# Reading a nanobody interface through its mutations

The starting design is a 119-residue nanobody (VHH) aimed at an ImmA/IrrE family metallo-endopeptidase from Coriobacteriales. Numbering runs sequentially along each chain, with no antibody scheme.

Target sequence: MDTHDYGVEVPPKSRMDLTKDAHAVHRLVGYKGDKPFPIVDFFEFVLPLLYDDFDSEIVSTSDLGDKFGETYPDRHLIRLREEVYDGAVDGDPFSRMTIAHEVGHLLEHEGVPRALARNAASKSIPAYKSSEWQANAFAGALLMPASKILDLTPDEVSESFQVTKTAARTQCAAIAKGEKWCRALRL

Starting nanobody: EVQLVESGGGVVQPGGSLRLSCAASGSITSNNTVAWYRQAPGKQRELVALIFPDDLTVSADSVKGRFTISRVNAKDTVYLQMNSLRPEDTALYYCYMLKRNAGSRREYWGQGTLVTVSS

Predicted starting complex, target first:
């Protein structure tokens, strides 16, 4: 039932922190939230601008085991299954979310001290210190601009921004809890 | 077949301006990401600016505020307006376009146009 992968322990970040980071990316590319975020072009062209040594690998399923993507933040490397890359090119919501998740790891998890080693019980890591939760929260904020979705249903968000219905529900619920600061954030 | 032809390079003094043009055969720049890259002698090629199909643009920090990329779809041409030029902008400038669909990727490069900024 619980499909959460808590990943490793990282320095704490709130959803507001991660939303501000996602909005900085929106400002960088001039994204106004009137159409789906151009995640594939961002991945291929903008990340190399942000990191001189950025590299990406599109690999077979056998090279990633059961993962759809993998990020090495300190190497500035993102690896993706071929089907994820191709799916995102075709507009597939799951694939788009997967790439955004890996971008989240790249942008948020560089230089994480090894002293924050993964706890033996993954449930002992609070969400705001979980690498996987942080990457998911960043991905949601990147693809689903907080100020543009406040008055939309999850189905409308899923359709308008080409994201999964599950991701849309999660983002809408989180935004509803933080409505005042979401409205105050300028895009 | 798509061919990209750059023009507009030349010699200019620091503080000057140039406008580079990238003309494409085949009327396809409006549907694809188009970029300008540059390569200075002894250095690796670097992205300068790009324009997305929906006309969003991104520029490298070293040129932000000085260079502007734009597109005129009726002419199937992308421009790079370069203002406040500096000696470190001296390079061979390449137009680049990526055309991709699921399962296929094709890159197109122009021949390059030389920009020299000298005092």
């Amino acid at each position: 039932m619980d499909t959460h992968d808590y990943g490793v322990e990282v320095p704490p970040k709130s959803r507001m922190d991660l939303t501000k980071d996602a909005h900085a990316v929106h400002r960088l590319v001039g994204y106004k939230g009137d159409k789906p975020f151009p995640i594939v072009d961002f991945f291929e062209f903008v990340l190399p601008l942000l990191y001189d040594d950025f590299d990406s690998e599109i690999v077979s399923t056998s090279d990633l085991g059961d993962k759809f993507g993998e990020t090495y933040p300190d190497r500035h490397l993102i690896r993706l299954r071929e089907e994820v890359y191709d799916g995102a090119v075709d507009g597939d919501p799951f694939s788009r979310m997967t790439i955004a998740h890996e971008v989240g790891h790249l942008l948020e998890h560089e230089g994480v001290p090894r002293a924050l080693a993964r706890n033996a019980a993954s449930k002992s890591i609070p969400a705001y210190k979980s690498s996987e939760w942080q990457a998911n929260a960043f991905a949601g904020a990147l693809l689903m601009p907080a100020s543009k979705i406040l008055d939309l249903t999850p189905d409308e968000v899923s359709e308008s921004f080409q994201v999964t219905k599950t991701a849309a529900r999660t983002q809408c619920a989180a935004i509803a809890k933080g409505e005042k600061w979401c409205r105050a954030l300028r895009l | 077949e798509v061919q990209l032809v750059e023009s507009g390079g030349g010699v200019v003094q620091p503080g000057g301006s140039l406008r580079l043009s990238c003309a494409a055969s085949g009327s396809i720049t409006s549907n694809n990401t188009v970029a300008w890259y540059r390569q200075a002698p002894g250095k690796q090629r670097e992205l300068v600016a790009l324009i997305f199909p929906d006309d969003l643009t991104v520029s490298a920090d070293s040129v932000k505020g000085r260079f502007t990329i734009s597109r005129v779809n009726a002419k199937d041409t992308v421009y790079l307006q370069m203002n406040s030029l500096r000696p470190e902008d001296t390079a061979l400038y390449y137009c680049y376009m990526l055309k991709r669909n699921a399962g296929s990727r094709r890159e197109y490069w122009g021949q390059g146009t030389l920009v020299t900024v000298s005092s």

The nanobody sits on a largely helical patch and its neighboring loops. Binder residues T33, L50, Y96 and L98 gather around target F45, while framework L47 rests on target L49. CDR2 runs along the target from V29 to P38, and CDR3 presents arginines to the target's acidic D41 and E44.

All structures and effects here come from computational prediction, and none is measured. Each step mutates the binder and is compared with the baseline, the best design up to that point.

## CDR2 and the arginines of CDR3

Step 1 is S59G, and this variant is predicted to be as good a binder as the baseline. S59 in CDR2 only grazes target L49, and glycine makes no lasting contact, so there seems little to lose. The baseline stays.

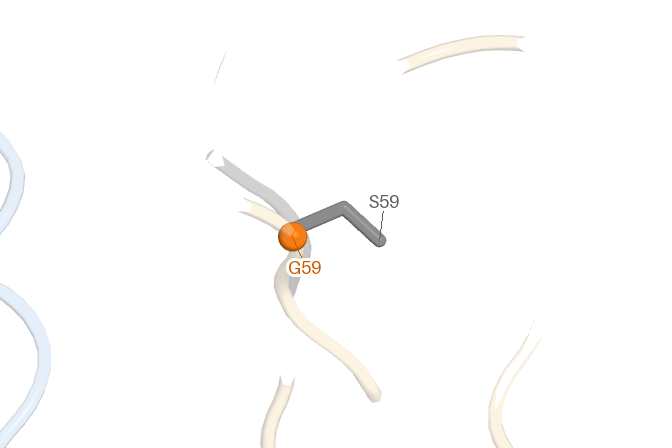
S59G, with no target residue near enough to draw; close-ups show old side chains in gray, new ones in orange and target residues in blue. Only one of the repeated predictions is pictured each time, with dashes for its possible hydrogen bonds; the text counts only contacts that most of the models share.

Step 2 is T33G+F52W+R100V, a form predicted to perform far worse than the baseline. T33 in CDR1 loses the side chain that hydrogen-bonds to target D41 and lies against F45. A larger ring replaces F52 beside target P38 and D41, and valine cannot form R100's salt bridges to target D41 and E44. No reliable pose emerges, and the blame cannot be divided.

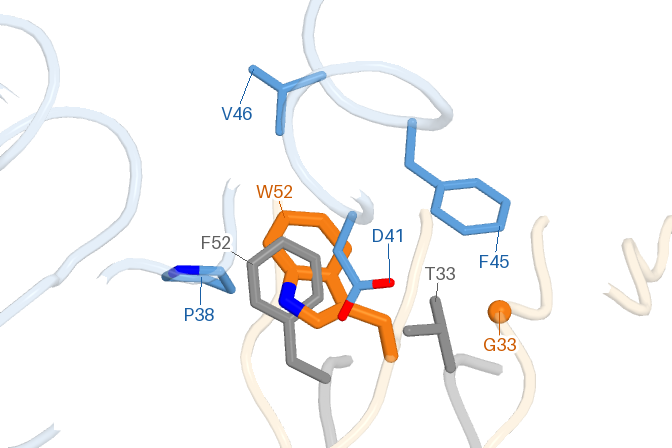
F52W and T33G, with target P38, D41, F45 and V46.

Step 3 is S59R, which would probably leave predicted binding unchanged. Arginine, like glycine, finds no steady partner on the target in place of serine's brush with L49. Similar results from such different residues suggest that position 59 lies outside the working interface. Serine stays.

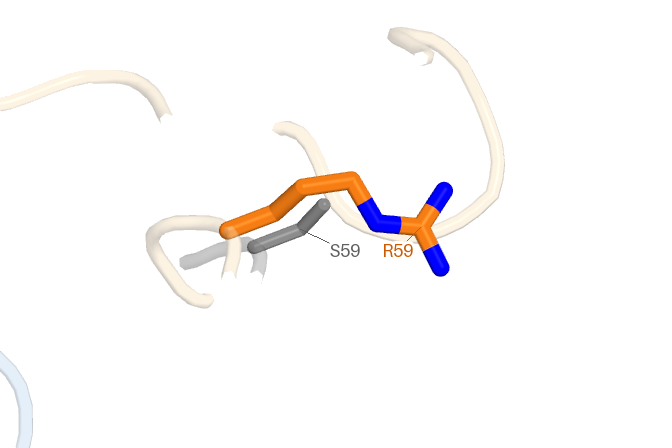
S59R, with no target residue within drawing range.

Step 4 is F52K+L56Y+R105K, a variant predicted to be a much worse binder than the baseline. Lysine replaces the ring against target P38 and D41, and tyrosine adds bulk where L56 in CDR2 meets target G30 and Y31. R105 in CDR3 pairs with target E44 and both hydrogen-bonds to and leans on Y85; lysine keeps its charge but lacks its flat guanidinium group. Any of these could matter, and the variant cannot be placed with confidence.

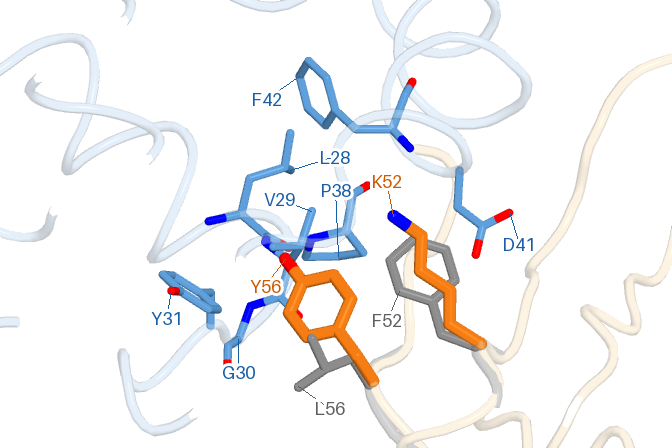
F52K and L56Y laid onto the baseline pose, with target residues including V29, G30, Y31, P38 and D41.

Step 5 is R100G, and against the target this form is expected to perform worse than the baseline. R100 does double duty: it forms salt bridges with target D41 and E44, and it lies against V40 and V89. Glycine offers neither charge nor packing surface, which plausibly explains the decline, though the new pose is uncertain.

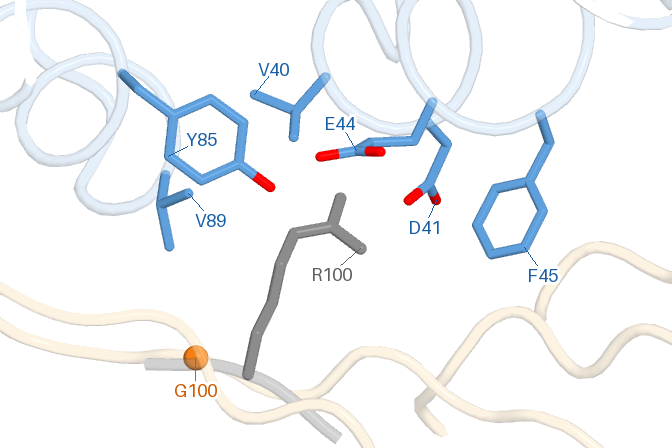
R100G, with target V40, D41, E44, Y85 and V89.

## The edges of the CDR2 and CDR3 footprints

Step 6 is L56V+S59V+G103K, which is predicted to compromise binding severely. Valine shortens the side chain reaching target G30 and Y31, while lysine may restrict the CDR3 backbone where G103 hydrogen-bonds to target D86. Position 59, near target L49, has so far been tolerant, making the others likelier causes. There is no dependable pose to check this against.

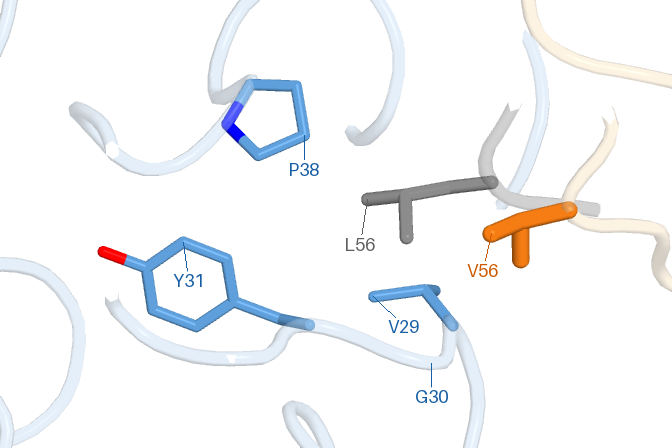
L56V, with target V29, G30, Y31 and P38.

Step 7 is N101F, and the variant is predicted to bind about as well as the baseline. This CDR3 position trades a glancing contact with target V89 for one with D86, so the ring apparently finds nothing to bury itself against. Elsewhere, binder F52 reaches target V46 and binder R100 hydrogen-bonds to target Y85, without evident benefit. Asparagine stays.

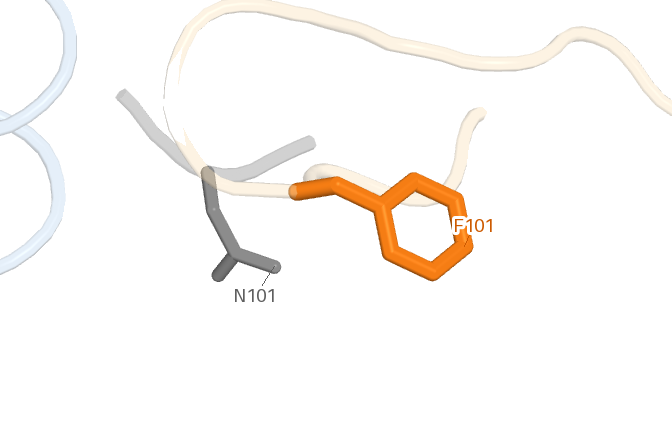
N101F, with the old binder laid onto the new pose and no target residue near enough to draw.

Step 8 is T57G, a form predicted to perform worse than the baseline. T57 only skims target L28 and V29, so its contacts do not explain the result, and the variant has no trustworthy pose. One possibility is that threonine, which favors an extended backbone, steadies this part of CDR2.

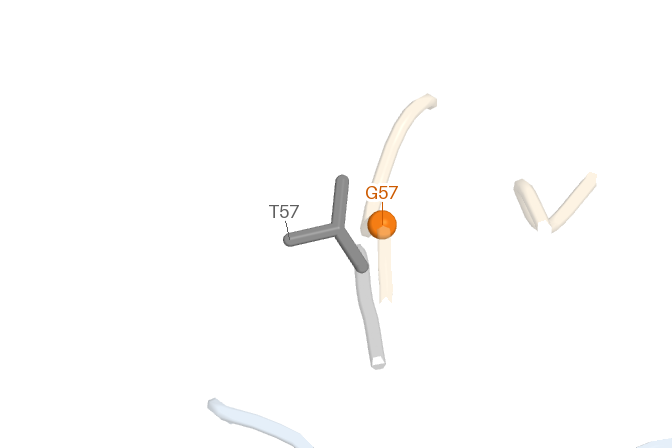
T57G, with no target residue close enough to show.

Step 9 is F52K+L56H+N101Y, which is expected to weaken binding greatly. Polar residues replace the hydrophobic side chains lying on target P38 and D41 and on G30 and Y31, and the pose becomes uncertain. Since position 101, near target V89, has already accepted a ring, suspicion falls on the CDR2 mutations, though neither is isolated.

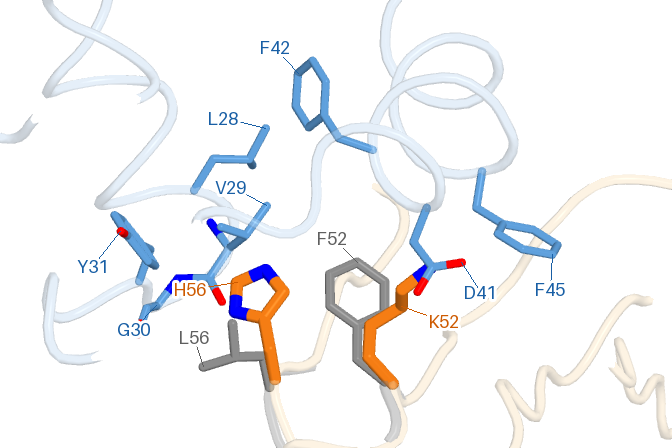
F52K and L56H laid onto the baseline pose, with target residues including V29, G30, Y31 and D41.

## Around target F45 and K35

Step 10 is L98V, and this variant is predicted to be a better binder than the baseline. Valine at this CDR3 position still rests on target F45. Binder A35 now meets that ring too, and binder R100 gains a hydrogen bond to target Y85. The shorter side chain may let F45 settle more closely into the nanobody. L98V joins the baseline.

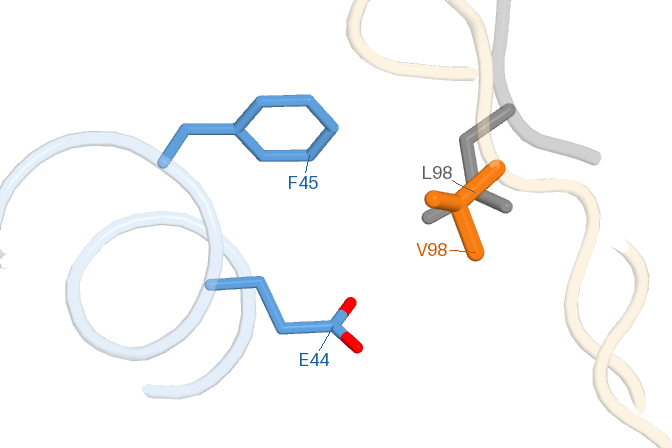
L98V, with target E44 and F45.

Step 11 is T33V+P53S+R105H, a form predicted to outperform the baseline. V33 gives up threonine's hydrogen bond to target D41 but fits against D41 and F45. In CDR2, where P53 hardly reached target D41, S53 hydrogen-bonds to target K35 through backbone and side chain and lies against P38. H105 replaces arginine's salt bridge to target E44 with a hydrogen bond and loses the Y85 contacts.

Nearby, binder D55 forms a salt bridge with target K35, and binder F52 and L56 reach target V29, while the A35 contact and hydrogen bond gained in step 10 disappear. A closer fit of CDR2 may account for the gain, but no mutation can be credited alone. All three enter the baseline.

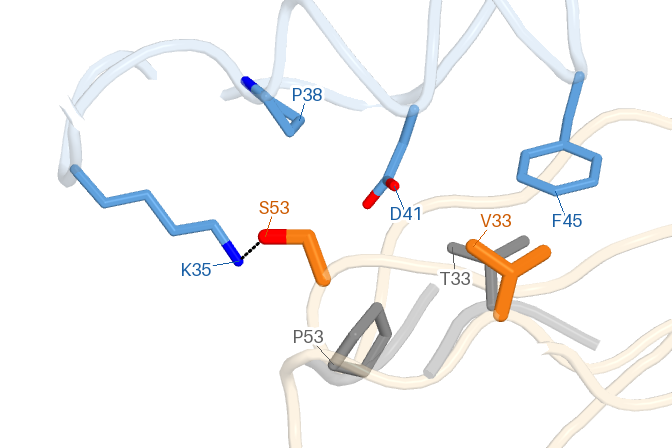
T33V and P53S, with target K35, P38, D41 and F45.

## The CDR3 loop

Step 12 is H105W, which would probably do great damage to predicted binding. Histidine hydrogen-bonds to target E44, and tryptophan gives no credible pose. Because the long but flexible arginine also sits here in a well-defined complex, the broad, rigid indole may simply be hard to accommodate. Histidine stays.

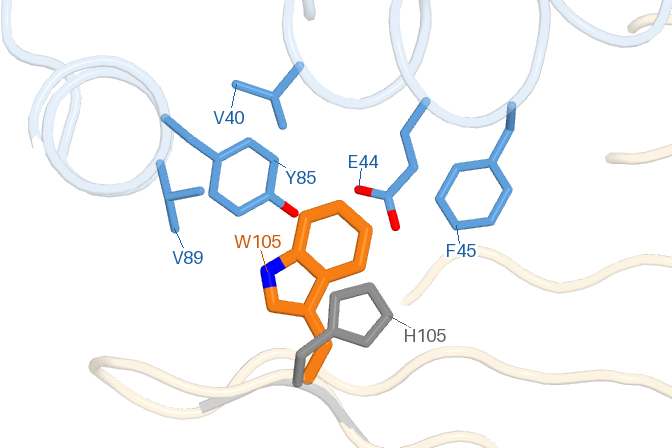
H105W laid onto the baseline pose, with target residues including E44, F45 and Y85.

Step 13 is G103V, a variant predicted to be a worse binder than the baseline. G103 by now only brushes target D86, and valine makes no steady contact. Binder V58 also shifts from target V29 to L28. These small changes explain little, although a branched residue may disfavor a loop shape that glycine allows.

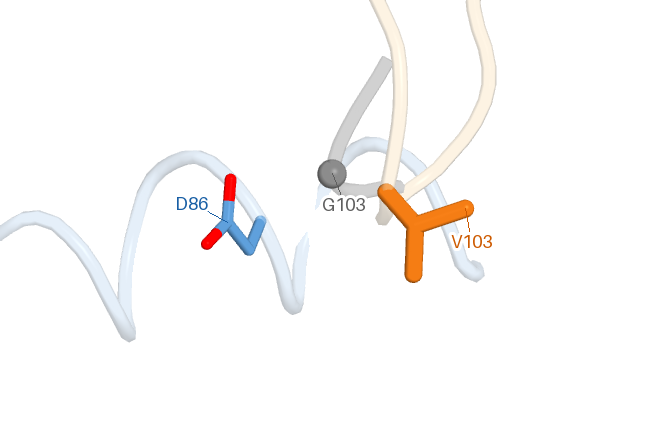
G103V, with target D86.

## CDR2 against target V29

Step 14 is L56V, and this form is predicted to perform far worse than the baseline. L56 now nestles among target V29, G30, Y31 and P38. Valine is hydrophobic too, but shorter and branched next to the backbone, and it yields no reliable pose. Reach and shape appear to matter here, and this mutation may also have contributed in step 6.

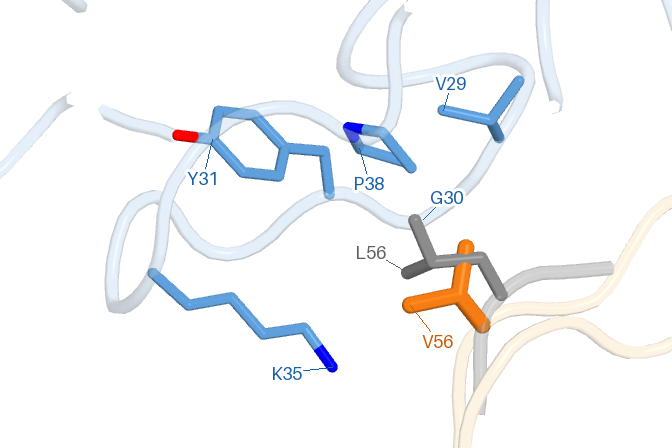
L56V, with target V29, G30, Y31, K35 and P38.

Step 15 is V58A, which is expected to improve binding. V58 touches target V29, V46 and L49, whereas alanine keeps only V46, and binder H105 loses its hydrogen bond to target E44. Lost contacts do not explain a gain, but the smaller residue may ease the approach of CDR2: in the resulting design, binder T57 and target V29 share a backbone hydrogen bond. V58A joins the baseline.

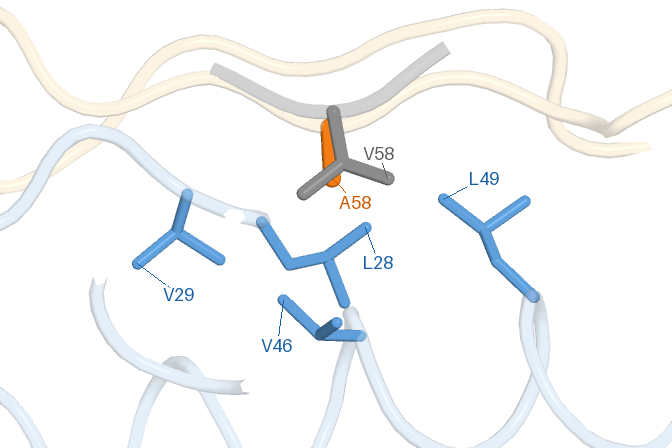
V58A, with target L28, V29, V46 and L49.

## The acidic patch and the neighboring loop

Step 16 is V33Q+A102D+G103R, a variant predicted to be a far poorer binder than the baseline. Glutamine puts a longer, polar side chain where V33 fits against target D41 and F45. A102 and G103 only graze target D90, which aspartate might repel, and arginine removes glycine's flexibility. With no clear pose, these possibilities cannot be separated.

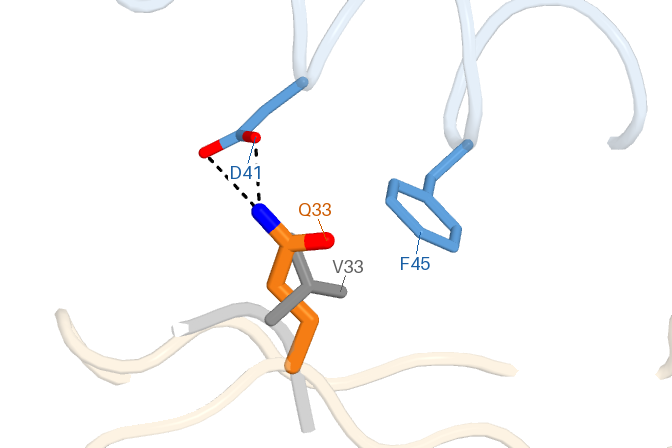
V33Q, with target D41 and F45.

Step 17 is R100E, a form predicted to fall far below the baseline. Arginine pairs with target D41 and E44 and rests on V89; glutamate brings negative charge to that acidic pair, and no convincing pose results. Repulsion on top of lost attraction would fit a steeper drop than R100G shows, though the baselines differ.

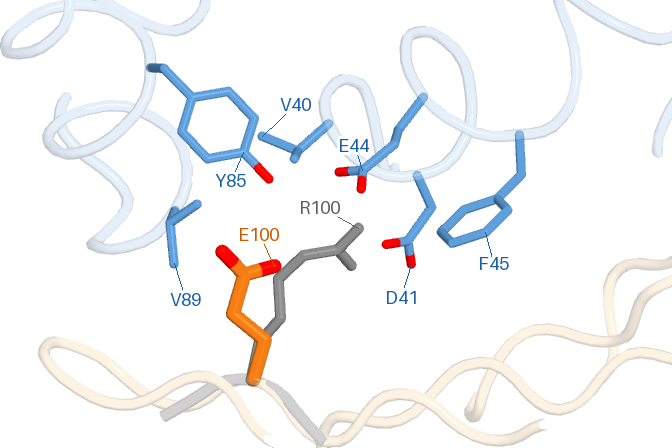
R100E laid onto the baseline pose, with target residues including D41, E44 and V89.

Step 18 is L56G, which is predicted to compromise binding heavily. Leucine lies against target V29, Y31 and P38, while glycine only skims V29 and G30. Binder S53 loses its backbone hydrogen bond to target K35 and its contact with P38, and binder D55 loses its salt bridge. New contacts from binder L47, R100 and G103 to target F45, V40 and D90, respectively, do not compensate. As with L56V, the inference is that leucine's full side chain holds CDR2 in place.

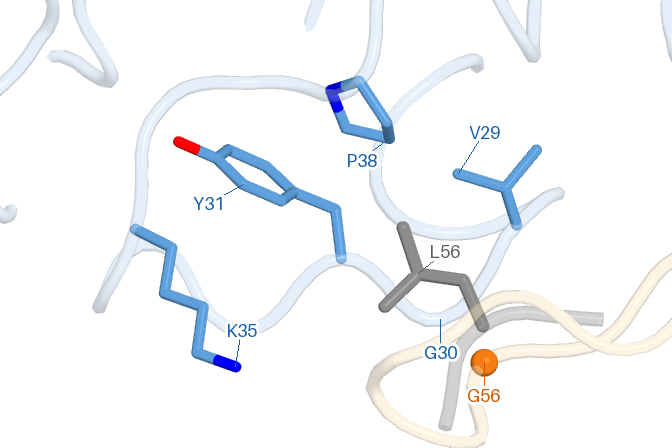
L56G, with target V29, G30, Y31, K35 and P38.

## What this target asks of a binder

The best design is that of step 15, carrying T33V+P53S+V58A+L98V+R105H. It has a confidently modelled interface and is predicted to bind far better than the start.

Final nanobody: EVQLVESGGGVVQPGGSLRLSCAASGSITSNNVVAWYRQAPGKQRELVALIFSDDLTASADSVKGRFTISRVNAKDTVYLQMNSLRPEDTALYYCYMVKRNAGSHREYWGQGTLVTVSS

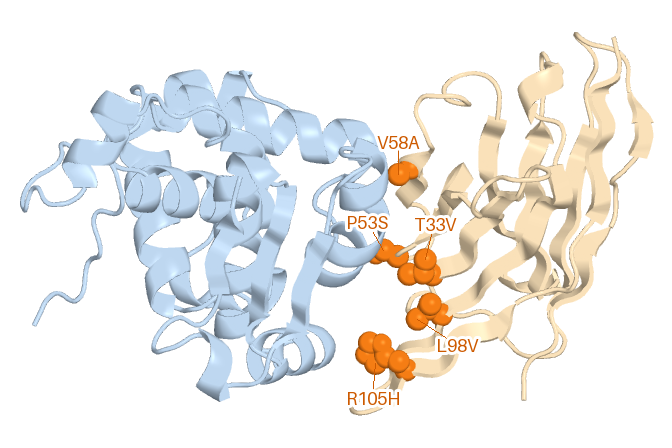
The final complex, with the target pale blue, the binder pale orange and side chains that differ from the start as orange spheres.

The predictions favor a hydrophobic seat for target F45, built from binder V33, L50, Y96 and V98. Against target D41 and E44 they favor arginine at 100. In CDR2, they favor leucine at 56 against target V29, Y31 and P38, with F52 packing alongside and S53 and D55 offering polar partners to target K35. Support for V33, S53 and H105, which ends up against target Y85, comes only as a group, and F52 is never tested alone.

Smaller hydrophobic residues are preferred at 58 and 98, but not at 56. Positions 59 and 101 look tolerant, whereas T57 and G103 appear worth keeping despite modest contacts. The predictions argue against removing or reversing the charge at 100, shortening L56, putting glycine at 57 or valine at 103, and placing tryptophan at 105.